# Mutating a minibinder against a Spirosoma LuxR-family regulator

The target is a LuxR-family transcriptional regulator from Spirosoma, or possibly one domain of it.

Target sequence: MMQLPARLPVDGQYMTPRESEIVWLYAQGLSATQIAERLNVSSKTINRHCENIRARFGLRGYHALLQFALKIRPELEKWVNSPIKMGKLAY

Starting binder: MAAVIASFEAQYRSLRAQFEDVAANLPVDPQSLADMRGNLRLIAKLTNDLKTKPLSDREQETDVQLVEVLLRWLRDDIRKAREAAAAQ

A model of the two together, with the target as the first chain:
Amino acid sequence: MMQLPARLPVDGQYMTPRESEIVWLYAQGLSATQIAERLNVSSKTINRHCENIRARFGLRGYHALLQFALKIRPELEKWVNSPIKMGKLAY
Amino acid sequence: MAAVIASFEAQYRSLRAQFEDVAANLPVDPQSLADMRGNLRLIAKLTNDLKTKPLSDREQETDVQLVEVLLRWLRDDIRKAREAAAAQ
């Protein structure tokens, strides 16, 4: 069970590879600015992705995306370290 | 766990003192000050939760990691505020 917190979304939603990258970097403690630098995109682009992720997963509250990222970090670590890590998510 | 909590409390006290100095003495944007205050409050809340709440192993691990990130972000925010003031 990849990328989901304690439960699957009711509508079966998945994270895209880009969303997984951003959430993974958040779980490493990078700020939005640092993520933007790492991925060579603007901070505005990262902020837009983060807002979309928050809306998709219904994340509300102070630092909710960071809390989410840390909750699913073990699943993200499996995804990052998988020998075929981009299989289903690459499509 | 007791050692980790004690470390968090010590870091919280140090960063709170540094934040109070920054807030009193440097021209920092009001939103940035509010964000730092919010981080301080959350660090304190989570550290207290680790002491007082019956958390599962997973919940403890997540909250420990969250406090570690918030401490780092707060430390970075204070550093940036001081660097910006020095550049003026």
């Amino acid at each position: 069970m990849m990328q989901l917190p304690a439960r699957l979304p009711v509508d079966g939603q998945y994270m895209t590879p880009r969303e997984s990258e951003i959430v993974w970097l958040y779980a490493q403690g990078l700020s939005a600015t640092q993520i933007a630098e790492r991925l060579n995109v603007s901070s505005k682009t990262i902020n837009r992705h983060c807002e979309n992720i928050r809306a998709r997963f219904g994340l509300r509250g102070y630092h909710a995306l960071l809390q989410f990222a840390l909750k699913i970090r073990p699943e993200l670590e499996k995804w990052v370290n998988s020998p075929i890590k981009m299989g289903k998510l690459a499509y | 766990m007791a050692a980790v909590i004690a470390s968090f409390e010590a870091q919280y006290r140090s960063l709170r003192a540094q934040f109070e100095d920054v807030a009193a003495n440097l021209p920092v944007d009001p939103q940035s000050l509010a964000d730092m205050r919010g981080n301080l409050r959350l660090i304190a809340k989570l550290t207290n939760d680790l002491k007082t709440k019956p958390l599962s192993d997973r919940e403890q691990e997540t909250d420990v990691q969250l406090v570690e990130v918030l401490l780092r972000w707060l430390r970075d925010d204070i550093r940036k505020a001081r660097e910006a003031a020095a550049a003026q």

All structures and outcomes here come from computation rather than experiment.

## Design 1: S56T

Q: What does threonine do in place of Ser56, in a binder loop?

A: S56T leaves predicted binding essentially unchanged and is not kept. Neither side chain makes lasting contact with the target.

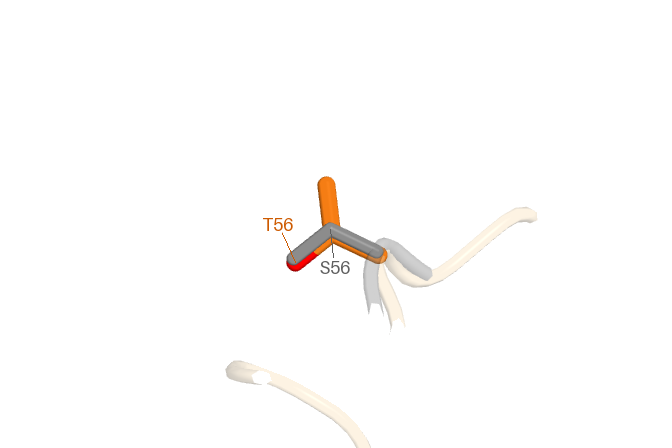
S56T, with the old side chain gray and the new orange; target residues, blue in close-ups, are too distant to appear. Throughout, dashed lines are the polar contacts of just the one model drawn; the discussion ignores those that don't recur across predictions.

## Design 2: G38Q+N39D+R72K

Q: What happens when the binder's second and third helices change together?

A: G38Q+N39D+R72K ranks better and becomes the best design so far. In helix 2, Gln38 rests against target Tyr62, which glycine only grazed, and Asp39 hydrogen-bonds to target Tyr62 and His63, as asparagine did. In helix 3, Lys72 keeps arginine's hydrogen bond to the target's Gly29 backbone and trades the Gln28 backbone for Gln34. Binder Leu42 loses its packing against Tyr62. No single mutation can take the credit.

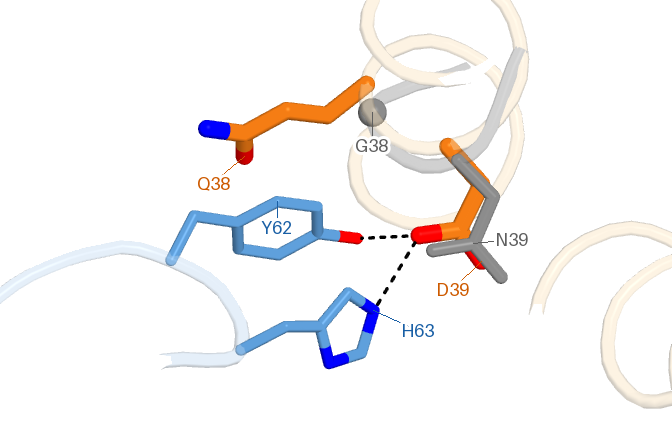
N39D and G38Q with target Tyr62 and His63.

## Design 3: D39I

Q: How does a hydrophobic side chain fare at binder position 39?

A: D39I ranks far worse. Isoleucine cannot form aspartate's side-chain hydrogen bonds to target Tyr62 and His63, which may be why the binder has no reliable placement.

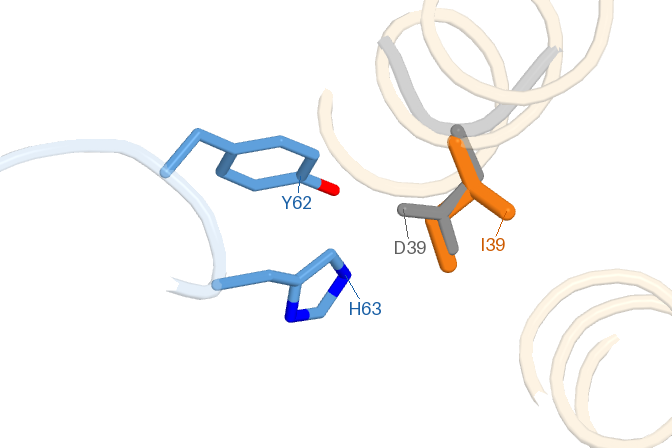
D39I overlaid on the earlier pose, with target Tyr62 and His63.

## Design 4: Q38R+L42W+Q65N

Q: What about larger side chains in helix 2 and a shorter one in helix 3?

A: Q38R+L42W+Q65N brings a large predicted loss, with no dependable pose. Previously, binder Gln38 lay against target Tyr62, binder Leu42 brushed Tyr62 and His63, and binder Gln65 met target Leu70. Crowding or lost reach could be responsible, but the mutations cannot be separated.

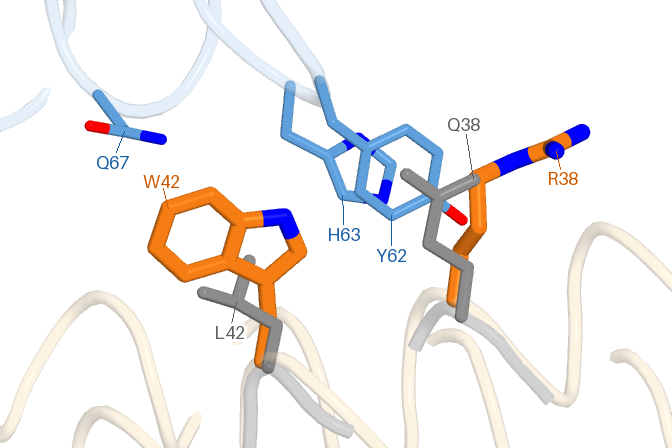
Q38R and L42W on the earlier pose, with target Tyr62, His63 and Gln67.

## Design 5: L66F

Q: What does an aromatic ring do at binder position 66, in helix 3?

A: With L66F the modelled interface improves, and the mutation is carried forward. Phenylalanine retains leucine's contacts with target Leu66, Gln67 and Leu70 and also reaches His63. The broad ring probably covers this helical surface more fully.

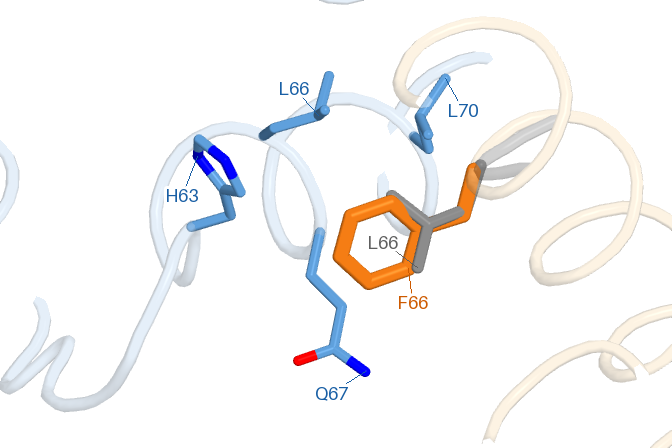
L66F with target His63, Leu66, Gln67 and Leu70.

## Design 6: Q38T+D39Y+R58L

Q: What follows from replacing the binder's polar Gln38, Asp39 and Arg58?

A: Q38T+D39Y+R58L sharply reduces predicted binding and leaves the pose uncertain. Arg58, in helix 3, lay against target Pro74 and hydrogen-bonded to the backbone of target Leu70 and Lys71, bonds a leucine side chain cannot make. The binder's partners for target Tyr62 change too, so the cause is unresolved.

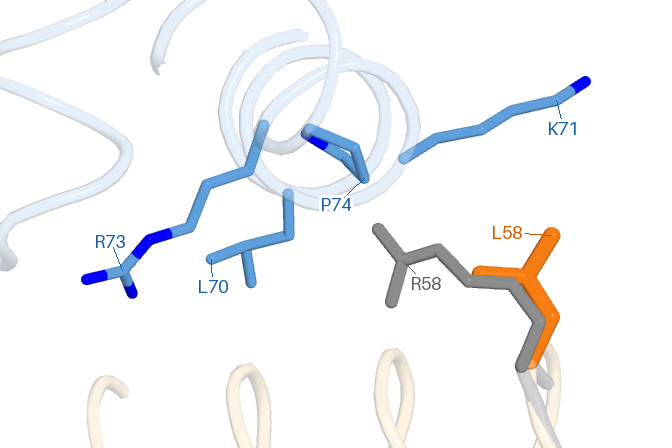
R58L on the earlier pose, with target Leu70, Lys71, Arg73 and Pro74.

## Design 7: W73H

Q: How does histidine compare with Trp73 in the binder's third helix?

A: W73H ranks far worse, yielding no trustworthy complex. Tryptophan touches target Tyr26, Gly29, Leu30, Ser31, His63 and Leu66 and hydrogen-bonds to the Gly29 backbone. Histidine's smaller, more polar ring probably cannot span this site between loop and helices.

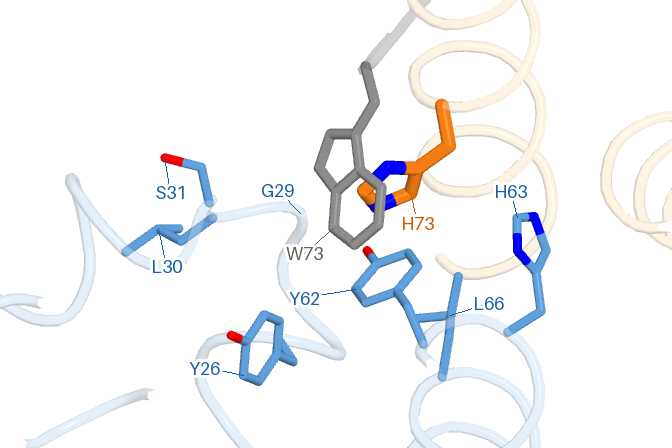
W73H with target Tyr26, Gly29, Leu30, Ser31, His63 and Leu66.

## Design 8: Q38E+L70R

Q: What do charges do at binder positions 38 and 70?

A: Q38E+L70R makes the modelled interaction much weaker, with no clear pose. Binder Gln38 packed against target Tyr62, and binder Leu70 against target His63. Burying a charge beside these rings may be costly, though either mutation could be responsible.

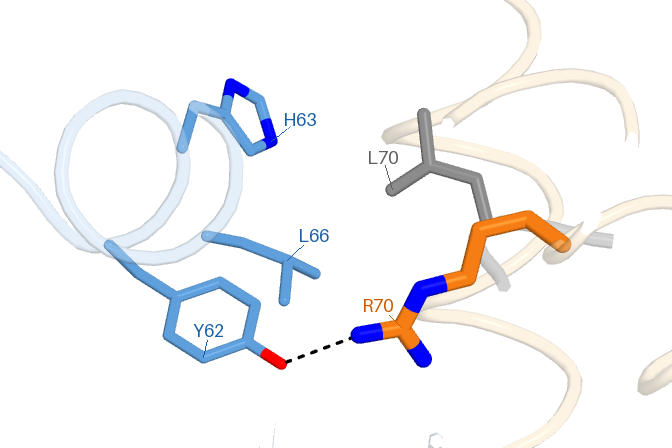
L70R with target Tyr62, His63 and Leu66.

## Design 9: L42D+V69M

Q: What if the binder takes an acid at 42 and a longer side chain at 69?

A: With L42D+V69M the modelled interface deteriorates severely, and no reliable arrangement emerges. Binder Leu42 hardly touched the target, while binder Val69 sat against target Gly29 and Leu66. Methionine may be too long there, but aspartate could also contribute.

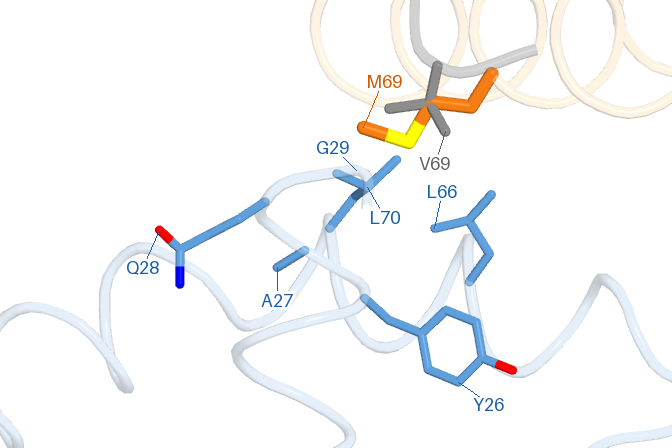
V69M with target Tyr26, Gly29, Leu66 and Leu70.

## Design 10: D39N

Q: What happens when binder position 39 returns to asparagine?

A: D39N produces a large predicted loss. The binder shifts, and Asn39 merely grazes target Gln67 instead of bonding to Tyr62 and His63. Binder Asp35 and Gln38 leave Tyr62, and binder Arg58 loses its bond to target Leu70. New contacts, including a salt bridge from binder Asp63 to target Arg73, do not compensate. Asparagine did bond to Tyr62 and His63 in the starting design, so aspartate's charge seems important in the present sequence, though not essential to those bonds in general.

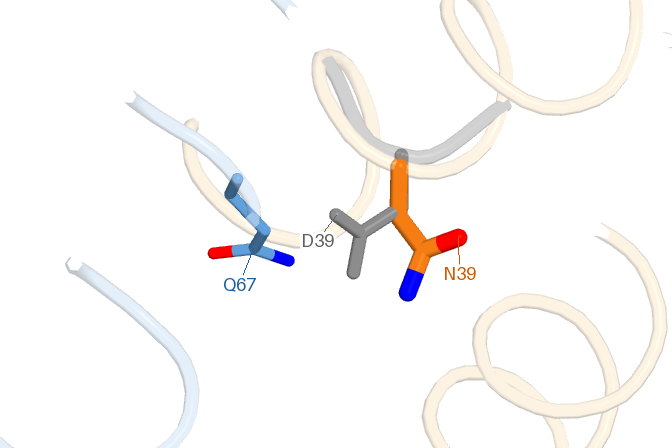
D39N with target Gln67, the old binder overlaid on the new pose.

## Design 11: D39E

Q: And if binder position 39 keeps its charge but grows longer?

A: D39E ranks far worse, without a credible pose. Charge alone is insufficient: the extra carbon probably misplaces the carboxylate that bonded to target Tyr62 and His63.

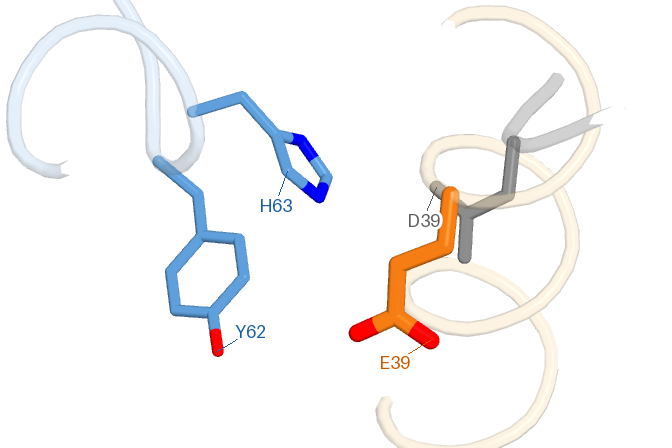
D39E with target Tyr62 and His63.

## Design 12: Q65Y

Q: How does tyrosine fare at binder position 65, in helix 3?

A: Q65Y reduces predicted binding. Glutamine leaned on target Leu70, whereas tyrosine finds no consistent partner and the binder sits differently. The ring may not fit where glutamine did.

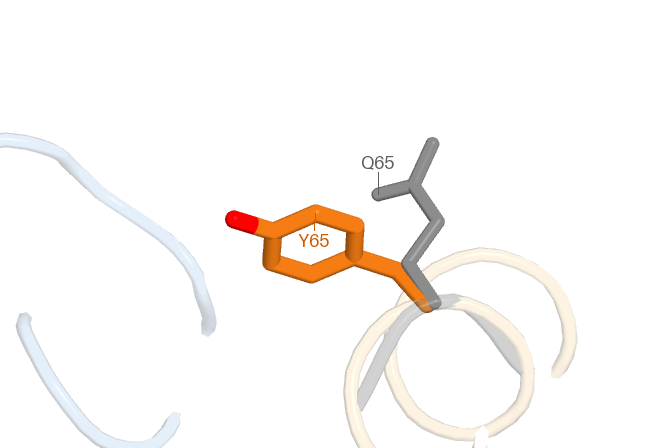
Q65Y, the old binder overlaid on the new pose, with no target residue near enough to draw.

## Design 13: D39H+R58M+K72R

Q: What comes of exchanging the binder's charged Asp39, Arg58 and Lys72?

A: D39H+R58M+K72R greatly weakens the modelled interaction, leaving placement uncertain. It removes the carboxylate serving target Tyr62 and His63, and methionine cannot replace arginine's bonds to the target backbone. These are likelier causes than binder Arg72, which bonded to target Gly29 in the starting design, but none is isolated.

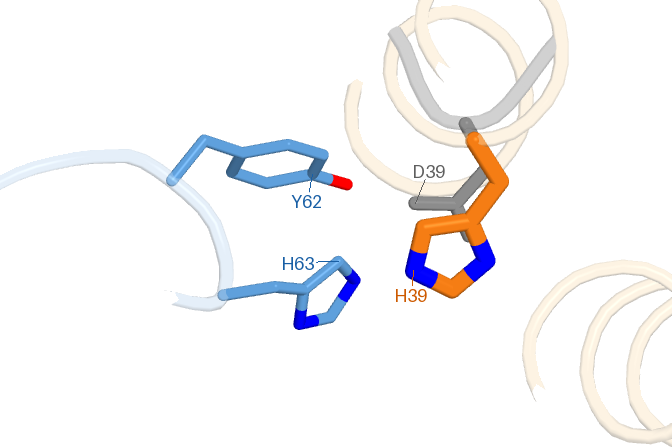
D39H on the earlier pose, with target Tyr62 and His63.

## Design 14: Q65M

Q: Does a flexible hydrophobic residue at binder position 65 suit target Leu70?

A: Q65M ranks far worse. The pose shifts, and methionine only skims target Gly29 instead of meeting Leu70. Target Tyr62 gains binder Trp73 but loses its hydrogen bonds to binder Asp35 and Asp39 and its packing with Gln38. The contacts do not explain why glutamine holds the pose better.

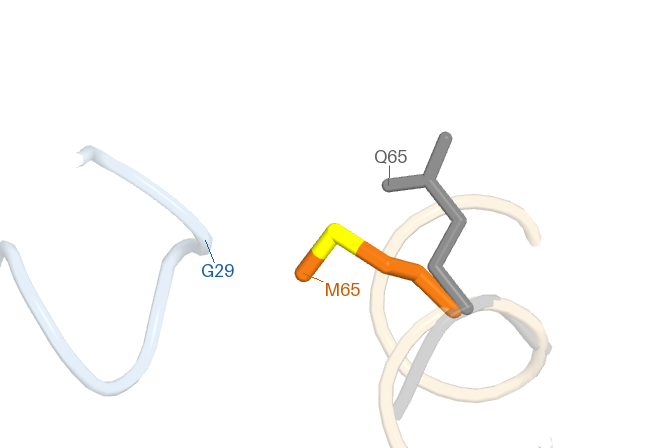
Q65M with target Gly29, the old binder overlaid on the new pose.

## Design 15: L42F

Q: What does a ring do at binder position 42, in helix 2?

A: L42F ranks about level with the best design so far and is not kept. Phenylalanine presses against target Tyr62, which leucine only brushed, so an added contact need not bring a predicted gain.

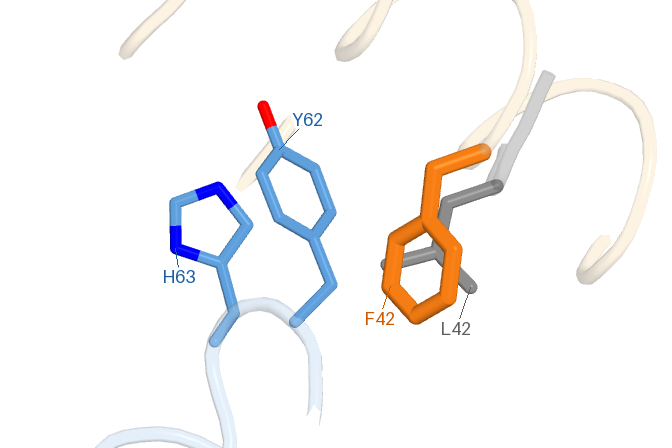
L42F with target Tyr62 and His63.

## Design 16: R58Y+F66I

Q: What if helix 3 gains a ring at 58 and gives one up at 66?

A: R58Y+F66I causes a large predicted loss, with no convincing pose. Tyrosine probably cannot reproduce arginine's bonds to the backbone of target Leu70 and Lys71, and isoleucine may cover less of the patch from target His63 to Leu70. Either could be responsible.

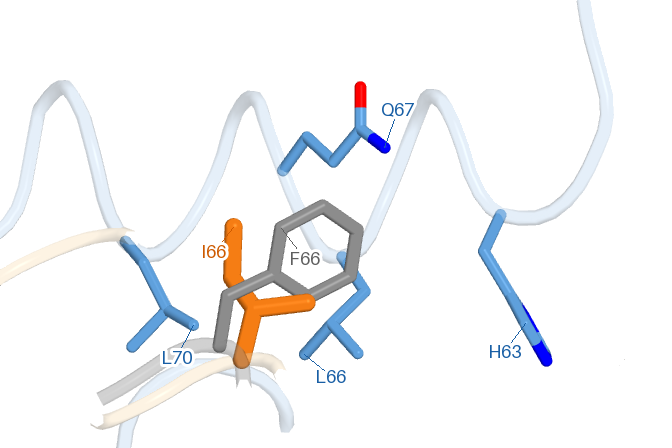
F66I with target His63, Leu66, Gln67 and Leu70.

## Design 17: Q38W+W73I

Q: What about tryptophan at binder position 38 and isoleucine at 73?

A: Q38W+W73I ranks far worse, and the binder cannot be placed reliably. As with W73H, losing the large ring and its bond to target Gly29 is a plausible cause, although extra bulk beside target Tyr62 may also matter.

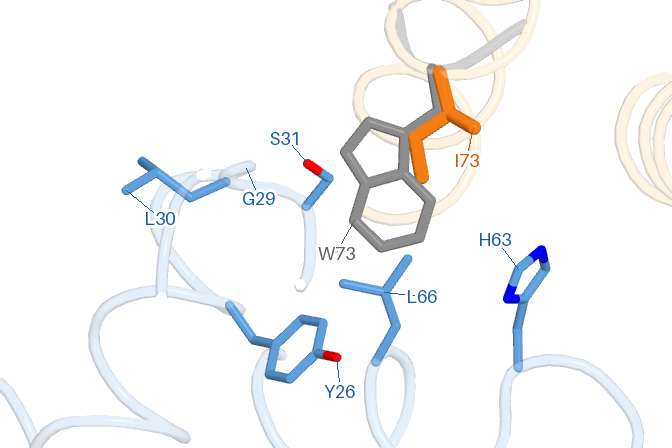
W73I on the earlier pose, with target Tyr26, Gly29, Leu30, Ser31, His63 and Leu66.

## Design 18: L42G+T62V

Q: What happens when binder Leu42 loses its side chain and binder Thr62 becomes valine?

A: L42G+T62V improves the modelled interface, and both mutations are kept. In helix 3, valine swaps threonine's hydroxyl for a methyl and touches target Lys71 as well as Leu70. Gly42 still only grazes target Tyr62. That tyrosine now packs with binder Phe66 and Leu70, while losing its bond to the binder's Asp35 backbone and its packing with Asp39. Valine may suit the nonpolar surface and glycine may make room, but neither is tested alone.

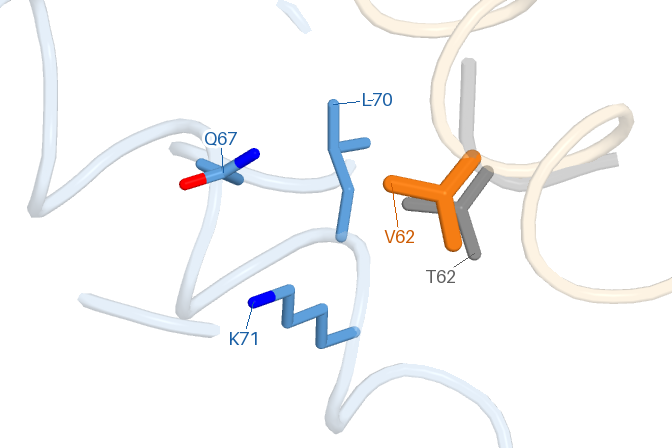
T62V with target Gln67, Leu70 and Lys71.

## What this target wants

Design 18 is the best overall. It carries G38Q+N39D+L42G+T62V+L66F+R72K, ranks far better than the start and has a confidently predicted interface.

Final binder: MAAVIASFEAQYRSLRAQFEDVAANLPVDPQSLADMRQDLRGIAKLTNDLKTKPLSDREQEVDVQFVEVLLKWLRDDIRKAREAAAAQ

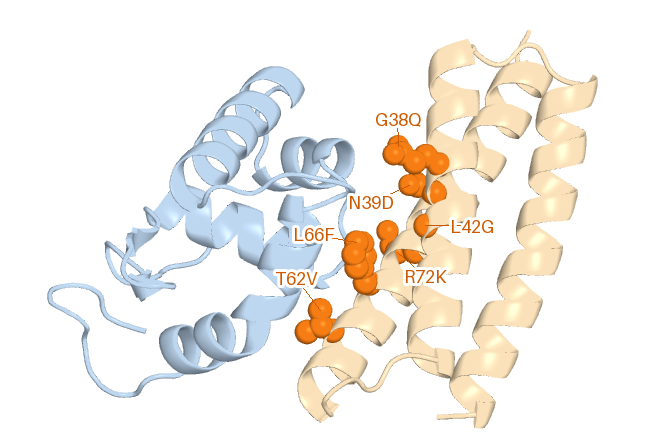
The final complex, target pale blue and binder pale orange, with side chains that differ from the start as orange spheres.

The predictions favor a largely hydrophobic face on binder helix 3. Trp73 spans the site around the target's Gly29 loop, and aromatic Phe66 covers the patch from target Tyr62 to Leu70, flanked by the binder's aliphatic Val62, Val69 and Leu70. Binder Arg58 and Lys72 supply hydrogen bonds to the target backbone, and position 65 does better with glutamine than with tyrosine or methionine.

On helix 2, they favor a short acid, Asp39, for target Tyr62 and His63, with Gln38 alongside. Position 42 is more permissive, accommodating leucine, phenylalanine or, together with Val62, glycine.

The predictions argue against shrinking binder Trp73 or replacing Asp39, even with asparagine or glutamate. Removing binder Arg58, lengthening Val69 or putting a charge at binder position 70 also looks risky, though that evidence comes only from combined mutations.